The target is an Agenet-like domain-containing protein from Cyanophyceae. Its binding site combines a methionine-bearing loop with a nearby strand and helical segments.

Target sequence: MNVTTIAFTSSTSEAPQYVFGDRVAVKDMCEPQYWATGRVVGLRIDEVYQPGWWYTVQLDLPNGFAEEYVQIDLIPEAQIPTLQEQWRLKA

Starting nanobody (VHH): QVQLQESGGGLVQAGGSLRLSCAASGSVFSIRSAGWYRQAPGKEREFVAGITRFGRTNYADSVKGRFTISRDNDTVYLQMNSLKPEDTAVYYCAARITLPSNPDYTDIYWGQGTQVTVSS

Co-folded model of the target and the binder:
Amino acid sequence: MNVTTIAFTSSTSEAPQYVFGDRVAVKDMCEPQYWATGRVVGLRIDEVYQPGWWYTVQLDLPNGFAEEYVQIDLIPEAQIPTLQEQWRLKA
Amino acid sequence: QVQLQESGGGLVQAGGSLRLSCAASGSVFSIRSAGWYRQAPGKEREFVAGITRFGRTNYADSVKGRFTISRDNDTVYLQMNSLKPEDTAVYYCAARITLPSNPDYTDIYWGQGTQVTVSS
């Protein structure tokens, strides 16, 4: 069995939270069920202006619209039902 | 300590306009998203409008076409046109904010509210 290990020594030492193909939602101020959703189609590390992982997300829109987000702007789409329940309980 | 402070509320006649502002006081690293909620007497607080870091907006159906949310770095605005008596409420600013002490985490902060009263 062969295993490939990749290690980093940088100011951004953490592995990316998301990878290609992951389903994500973009955090917003409305209730979670209406947050925009999409798929990770790119990722890069920024070393200069805002160090850390940046994600290109193709949003679920007819024109294939894509935007870049930092990691804290995103959450796994699968968490939306739990967040929506928590939102309703706070109301 | 970060606090959000609303301004621009008041009394206006039906059909009139008001512009609300929301500013953060204290040490803020970034505002990731911001929005407005409102609460009328005897009713639950309801979402009015929201804006993300990159300018995507969202509106409650009851205000679409009449209200416009916008932002200017650390200040959030709500332009309210064609006001109706049903818009009478306390309007609260809310935002997802990252503090300098923990830039990898966001939390939601709320303002104290500003009264908007629309007379018929």

All structures and outcomes here are computed predictions rather than measurements. Numbering is sequential along each chain and follows no antibody scheme.

At the start, target Met29 lies against binder Ser33, Phe47 and Arg96, and its backbone hydrogen-bonds to binder Tyr37. The binder's CDR2 places Thr52 on target Asp28, Phe54 on Glu68 and Tyr69, and Arg56 on Ala36. Binder Arg32 and Thr106 meet target Ile72, and Arg32 forms a salt bridge with Asp73. Each trial mutates the best design so far, called the parent, and is compared with it.

## Trial 1: D104Y

With D104Y introduced, predicted affinity falls sharply. In CDR3, Asp104 grazes target Ile72, whereas the tyrosine grazes Glu68 in a shifted pose. Binder Ser33 loses target Met29 and binder Thr106 loses Ile72, so the cost may lie in that wider displacement. The parent stays.

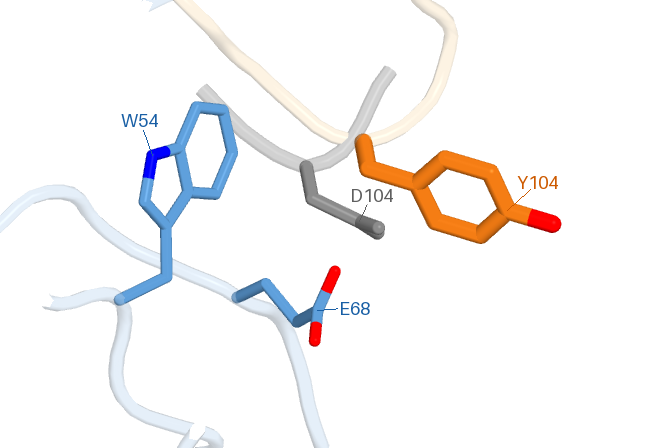
D104Y near target Trp54 and Glu68, with the old binder overlaid on the new pose, the old side chain gray, the new one orange and target residues blue. The close-ups each come from a single predicted structure, whose polar contacts are dashed; the text counts only contacts that most of the models share.

## Trial 2: I51F+P103W

According to the structural model, I51F+P103W greatly decreases binding. Ile51 in CDR2 and Pro103 in CDR3 only brush target Asp28 and Ile72, respectively. Both replacements add aromatic bulk, but the variant cannot be placed reliably, leaving the cause unresolved. Neither is kept.

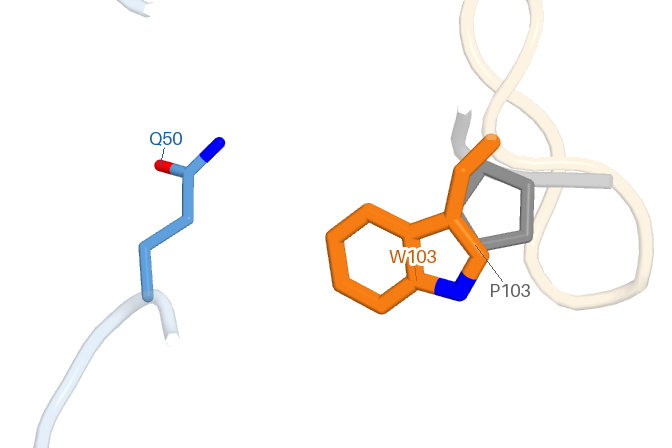
P103W near target Gln50, with the variant overlaid on the parent's pose.

## Trial 3: G35L+R56H

The prediction for G35L+R56H is a large loss of binding. Gly35 in CDR1 lies just within reach of target Met29, while Arg56 in CDR2 rests on Ala36. Leucine could crowd the methionine and histidine lacks arginine's reach, but no dependable pose emerges to test either idea. The pair is dropped.

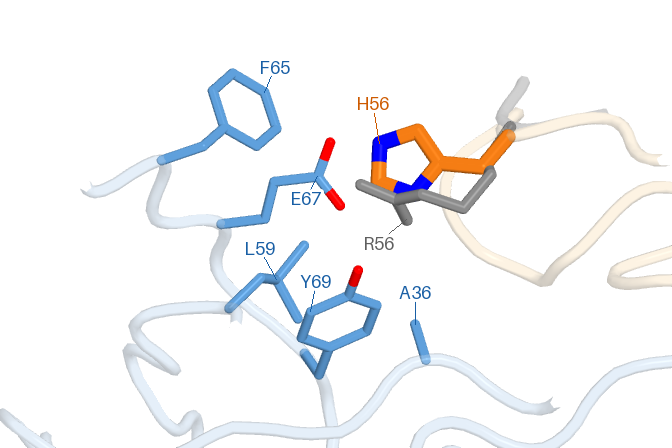
R56H overlaid on the parent's pose, among target Ala36, Leu59, Phe65, Glu67 and Tyr69.

## Trial 4: R56N

Variant R56N has lower predicted affinity than the parent. This CDR2 position gives up its packing on target Ala36 for a glancing contact with Glu67. Asparagine is shorter and uncharged, which suggests that arginine's length or charged tip is useful here. Arg56 stays.

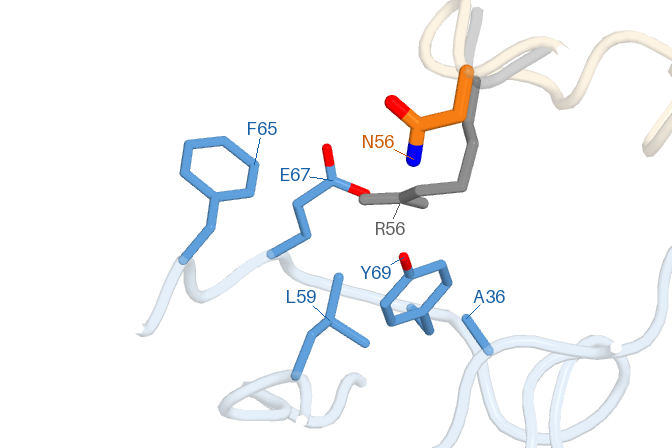
R56N with target Ala36, Leu59, Phe65, Glu67 and Tyr69.

## Trial 5: T52S+R56K

T52S+R56K leaves the nanobody a much weaker predicted binder. In CDR2, serine lacks threonine's methyl group and loses the packing on target Asp28. Lysine leaves target Ala36 and only skims Leu59, Glu67 and Tyr69. Although binder Arg53 gains a hydrogen bond to target Gln50, these conservative mutations together appear to sacrifice too much fit, and both are dropped.

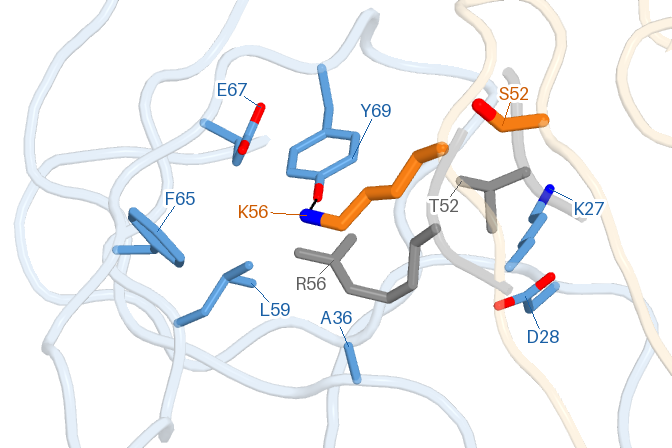
T52S+R56K with target residues including Asp28, Ala36, Leu59, Glu67 and Tyr69.

## Trial 6: S33F

Following S33F, the modelled complex shows impaired binding. Ser33 in CDR1 packs against target Met29, and phenylalanine extends that contact to Val26, Lys27, Asp28 and Asp73. The broader contact does not explain the loss, though the ring may shield charged groups from water without offering them polar partners. Ser33 stays.

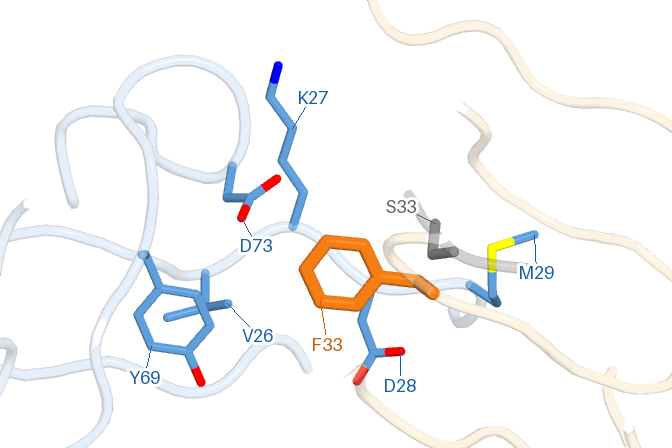
S33F among target Val26, Lys27, Asp28, Met29, Tyr69 and Asp73.

## Trial 7: I108T

With I108T introduced, computed affinity falls. Ile108 in CDR3 lightly touches target Met29, while the smaller, more polar threonine makes no lasting contact. Binder Arg96 also trades its hydrogen bond to the target's Asp28 backbone for one to the Ile72 backbone and a salt bridge with Asp73. Isoleucine may help orient that arginine, and it is retained.

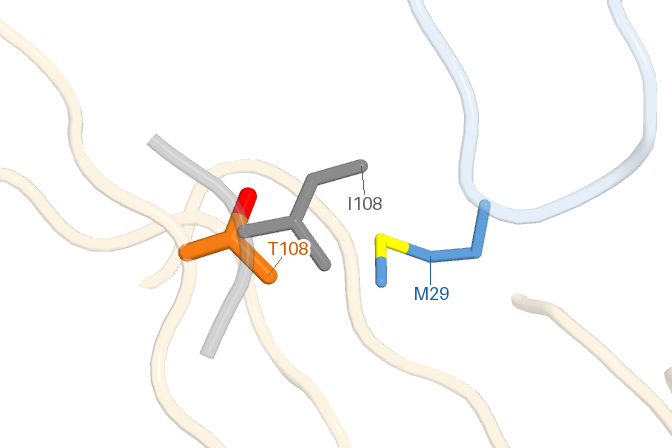
I108T beside target Met29.

## Trial 8: A95P

According to the model, A95P greatly decreases binding. Ala95, at the base of CDR3, has marginal contact with target Met29, and the variant has no trustworthy pose. Proline removes a backbone hydrogen-bond donor and restricts the chain, which could disturb neighbouring binder Arg96. The parent is unchanged.

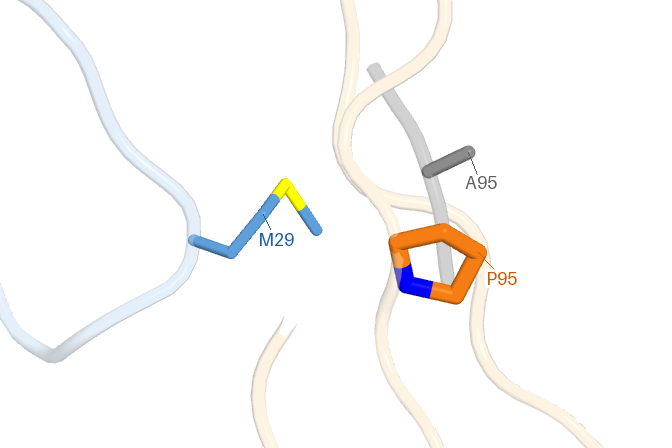
A95P beside target Met29.

## Trial 9: S33T+G35N

The computed result for S33T+G35N is a large loss of binding. Both CDR1 positions adjoin target Met29, which Ser33 packs against and Gly35 grazes. Larger side chains may leave it too little room, but the variant's placement is uncertain and neither mutation is isolated. Both are discarded.

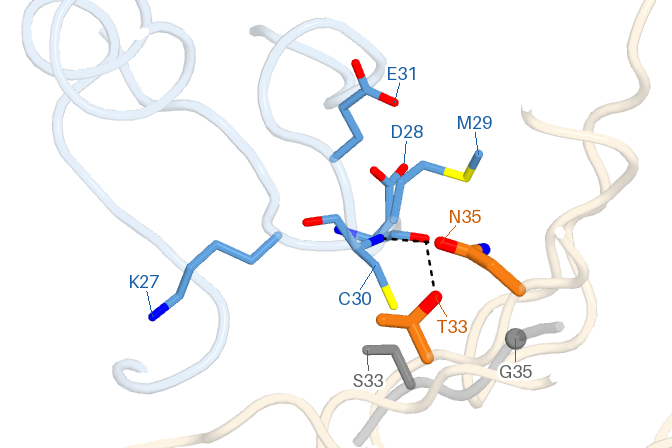
S33T+G35N beside the target stretch from Lys27 to Glu31.

## Trial 10: S33W+P103W

S33W+P103W makes the nanobody a far weaker binder in the prediction. Tryptophans replace the CDR1 serine against target Met29 and the CDR3 proline near target Ile72, and no reliable complex results. This fits a preference for a small residue at position 33, although P103W could also be responsible. The parent stands.

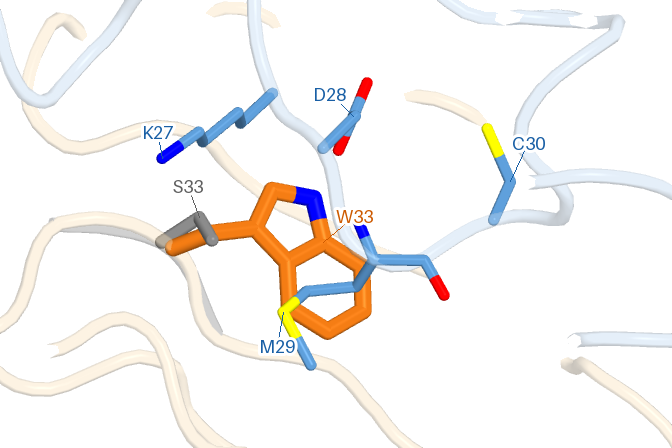
S33W overlaid on the parent's pose, with target Lys27, Asp28, Met29 and Cys30.

## Trial 11: P103Q+D104P

Variant P103Q+D104P has far lower predicted affinity than the parent. Both original CDR3 residues only skim target Ile72, so their direct contacts explain little. Moving the proline along the chain may reshape the loop, but the pose is too uncertain to tell. Neither mutation is kept.

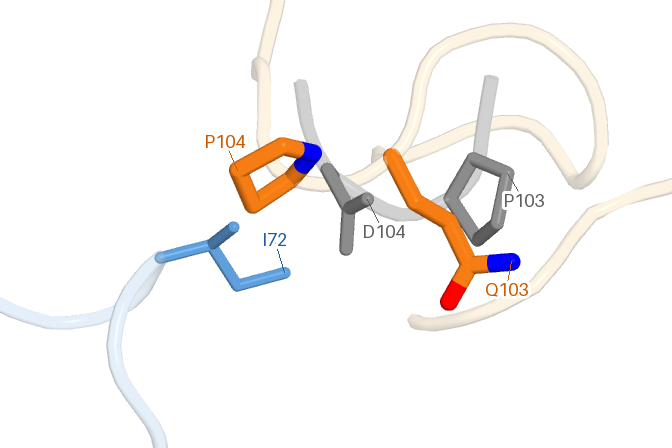
P103Q+D104P overlaid on the parent's pose, near target Ile72.

## Trial 12: F54Y

Following F54Y, the modelled complex shows improved binding. Phe54 in CDR2 lies against target Glu68 and Tyr69. Tyrosine keeps the Tyr69 contact, packs on Asp73 in place of Glu68, and hydrogen-bonds to both Asp73 and the Val70 backbone. The added hydroxyl seems well suited to a patch where polar partners border an aromatic surface. This variant becomes the parent.

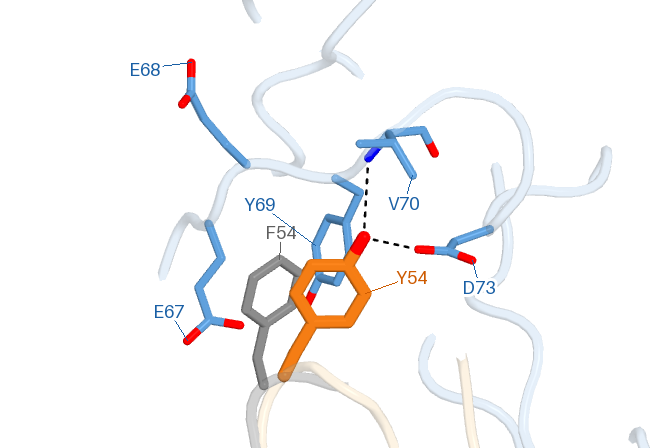
F54Y with target Glu67, Glu68, Tyr69, Val70 and Asp73.

## Trial 13: D107E

With D107E introduced, predicted affinity holds about steady. Neither aspartate nor glutamate at this CDR3 position has a persistent target contact, so lengthening the side chain while keeping its charge plausibly matters little. The mutation is not carried forward.

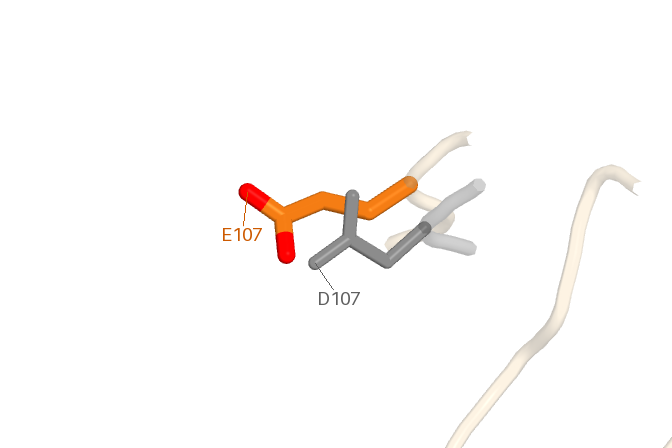
D107E, with no target residue near enough to draw.

## Trial 14: R53I+D104Y

According to the structural model, R53I+D104Y increases binding. Arg53 in CDR2 has no stable target contact, while isoleucine just reaches Asp73. In CDR3, Tyr104 keeps aspartate's light contact with target Ile72 and also brushes Pro51, nonpolar neighbours that may suit a ring.

Such faint contacts do not fully explain the gain. D104Y alone is strongly unfavorable in the starting design, so its effect may depend on Tyr54 or Ile53, or R53I may supply the benefit. Both mutations join F54Y in the new parent.

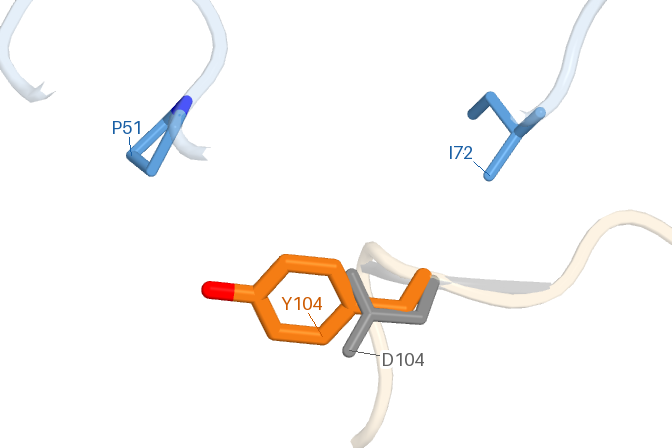
D104Y with target Pro51 and Ile72.

## Trial 15: A34G+Y54F

The prediction for A34G+Y54F is a large loss of binding. Position 34 in CDR1 grazes target Met29 either way. In CDR2, phenylalanine retains target Tyr69 but loses the Asp73 packing and the hydrogen bonds to Val70 and Asp73. Binder Arg32 and Thr52 also stop packing on target Asp73 and Asp28, respectively. This agrees with the hydroxyl's value in trial 12, though glycine's flexibility may contribute. The parent stays.

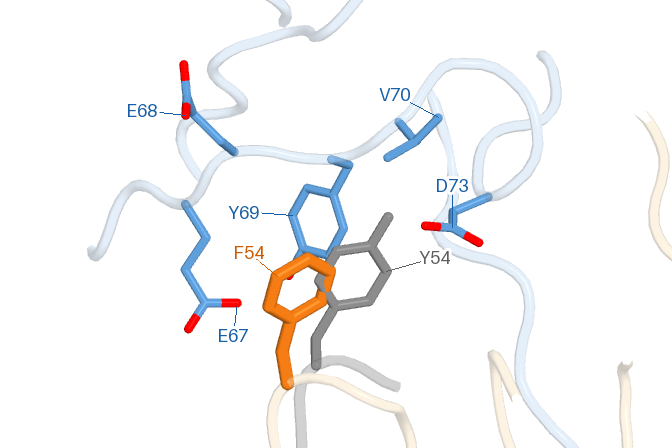
Y54F with target Glu67, Glu68, Tyr69, Val70 and Asp73.

## Trial 16: R96I

R96I leaves the nanobody a weaker predicted binder. Isoleucine at this CDR3 position preserves packing on target Lys27 and Met29 but loses Trp35 and the hydrogen bond to the Asp28 backbone. Binder Arg32 no longer packs on target Asp73, and binder Arg56 loses a salt bridge to Asp28.

New hydrogen bonds link binder Ser33 to target Asp28 and the Met29 backbone, and binder Thr106 to Lys27. They apparently cannot make up for arginine's long chain and polar tip, and Arg96 stays.

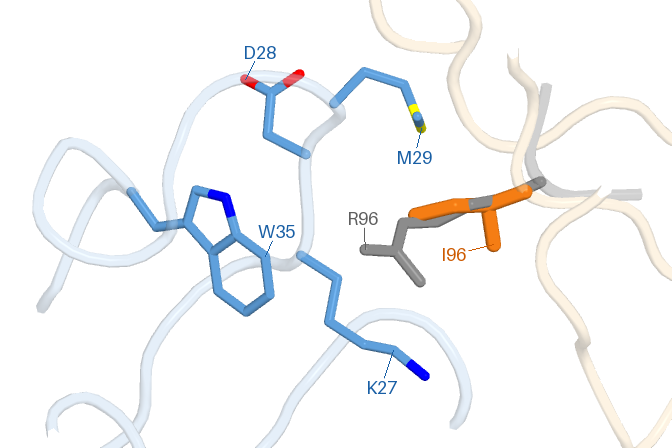
R96I among target Lys27, Asp28, Met29 and Trp35.

## Trial 17: F29Q+G50M

Variant F29Q+G50M has much lower computed affinity than the parent. Binder Phe29 in CDR1 brushes target Gln50, and binder Gly50 in CDR2 brushes target Met29. A long side chain in place of glycine might crowd the target loop, but this is conjecture without a credible pose or separate trials. The pair is dropped.

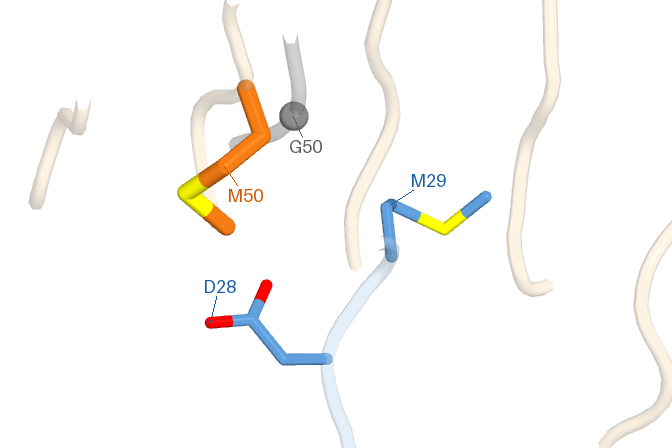
G50M overlaid on the parent's pose, near target Asp28 and Met29.

## Trial 18: F29H

Following F29H, the modelled complex shows essentially unchanged binding. Histidine, like phenylalanine, makes only a glancing contact from CDR1 to target Gln50, suggesting that this peripheral position accepts a more polar ring. The parent keeps Phe29.

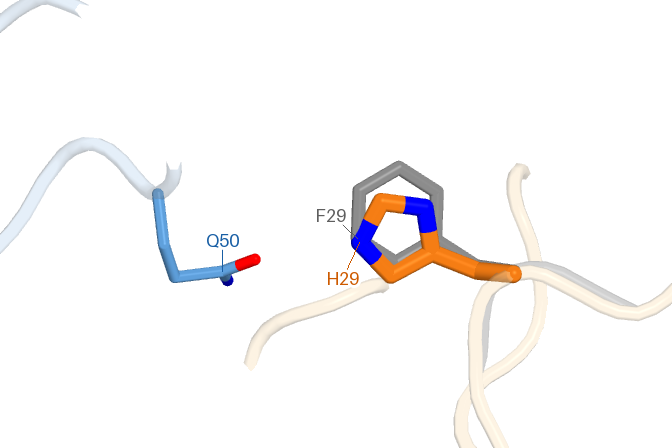
F29H beside target Gln50.

## The final design

The best design overall is R53I+F54Y+D104Y, from trial 14. Its predicted binding is far better than that of the starting nanobody, and its interface is modelled with moderate confidence.

Final sequence: QVQLQESGGGLVQAGGSLRLSCAASGSVFSIRSAGWYRQAPGKEREFVAGITIYGRTNYADSVKGRFTISRDNDTVYLQMNSLKPEDTAVYYCAARITLPSNPYYTDIYWGQGTQVTVSS

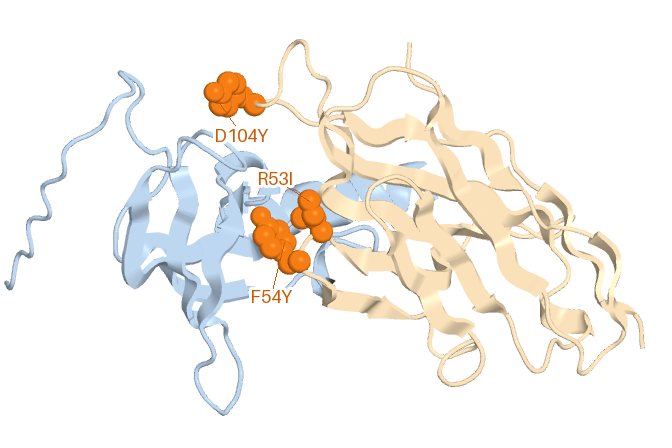
The whole final complex, with the target pale blue, the binder pale orange and the side chains of R53I+F54Y+D104Y as orange spheres.

## What the target wants

The predictions favor a binder that encloses target Met29 while leaving it room. The aromatic framework residues Tyr37 and Phe47 supply a hydrogen bond and packing, though neither is varied here. Small residues appear preferable at binder Ser33, Gly35, Gly50 and Ala95. Every variant enlarging one of them fares worse, although the glycines are changed only alongside other positions.

Around target Asp28, the models favor long, charged arginines at binder positions 56 and 96, which also pack on target Ala36 and Trp35, respectively. Binder Thr52 and Asn58 add packing and a hydrogen bond to Asp28, and hydrophobic Ile108 may support Arg96.

At target Tyr69, Val70 and Asp73, the clearest preference is for binder Tyr54, which offers both a ring and a hydroxyl. Binder Arg32 supplies a positive partner for Asp73 and joins Thr106 on target Ile72, while Arg32 and the backbone of binder Pro103 hydrogen-bond to target Gln50. Ile53 and Tyr104 are supported only as a pair in a binder carrying Tyr54.

Binder positions 29 and 107 tolerate the mild single mutations tried. The predictions argue against adding bulk around target Met29, shortening binder Arg56 or Arg96, removing the Tyr54 hydroxyl, and introducing or moving prolines in CDR3.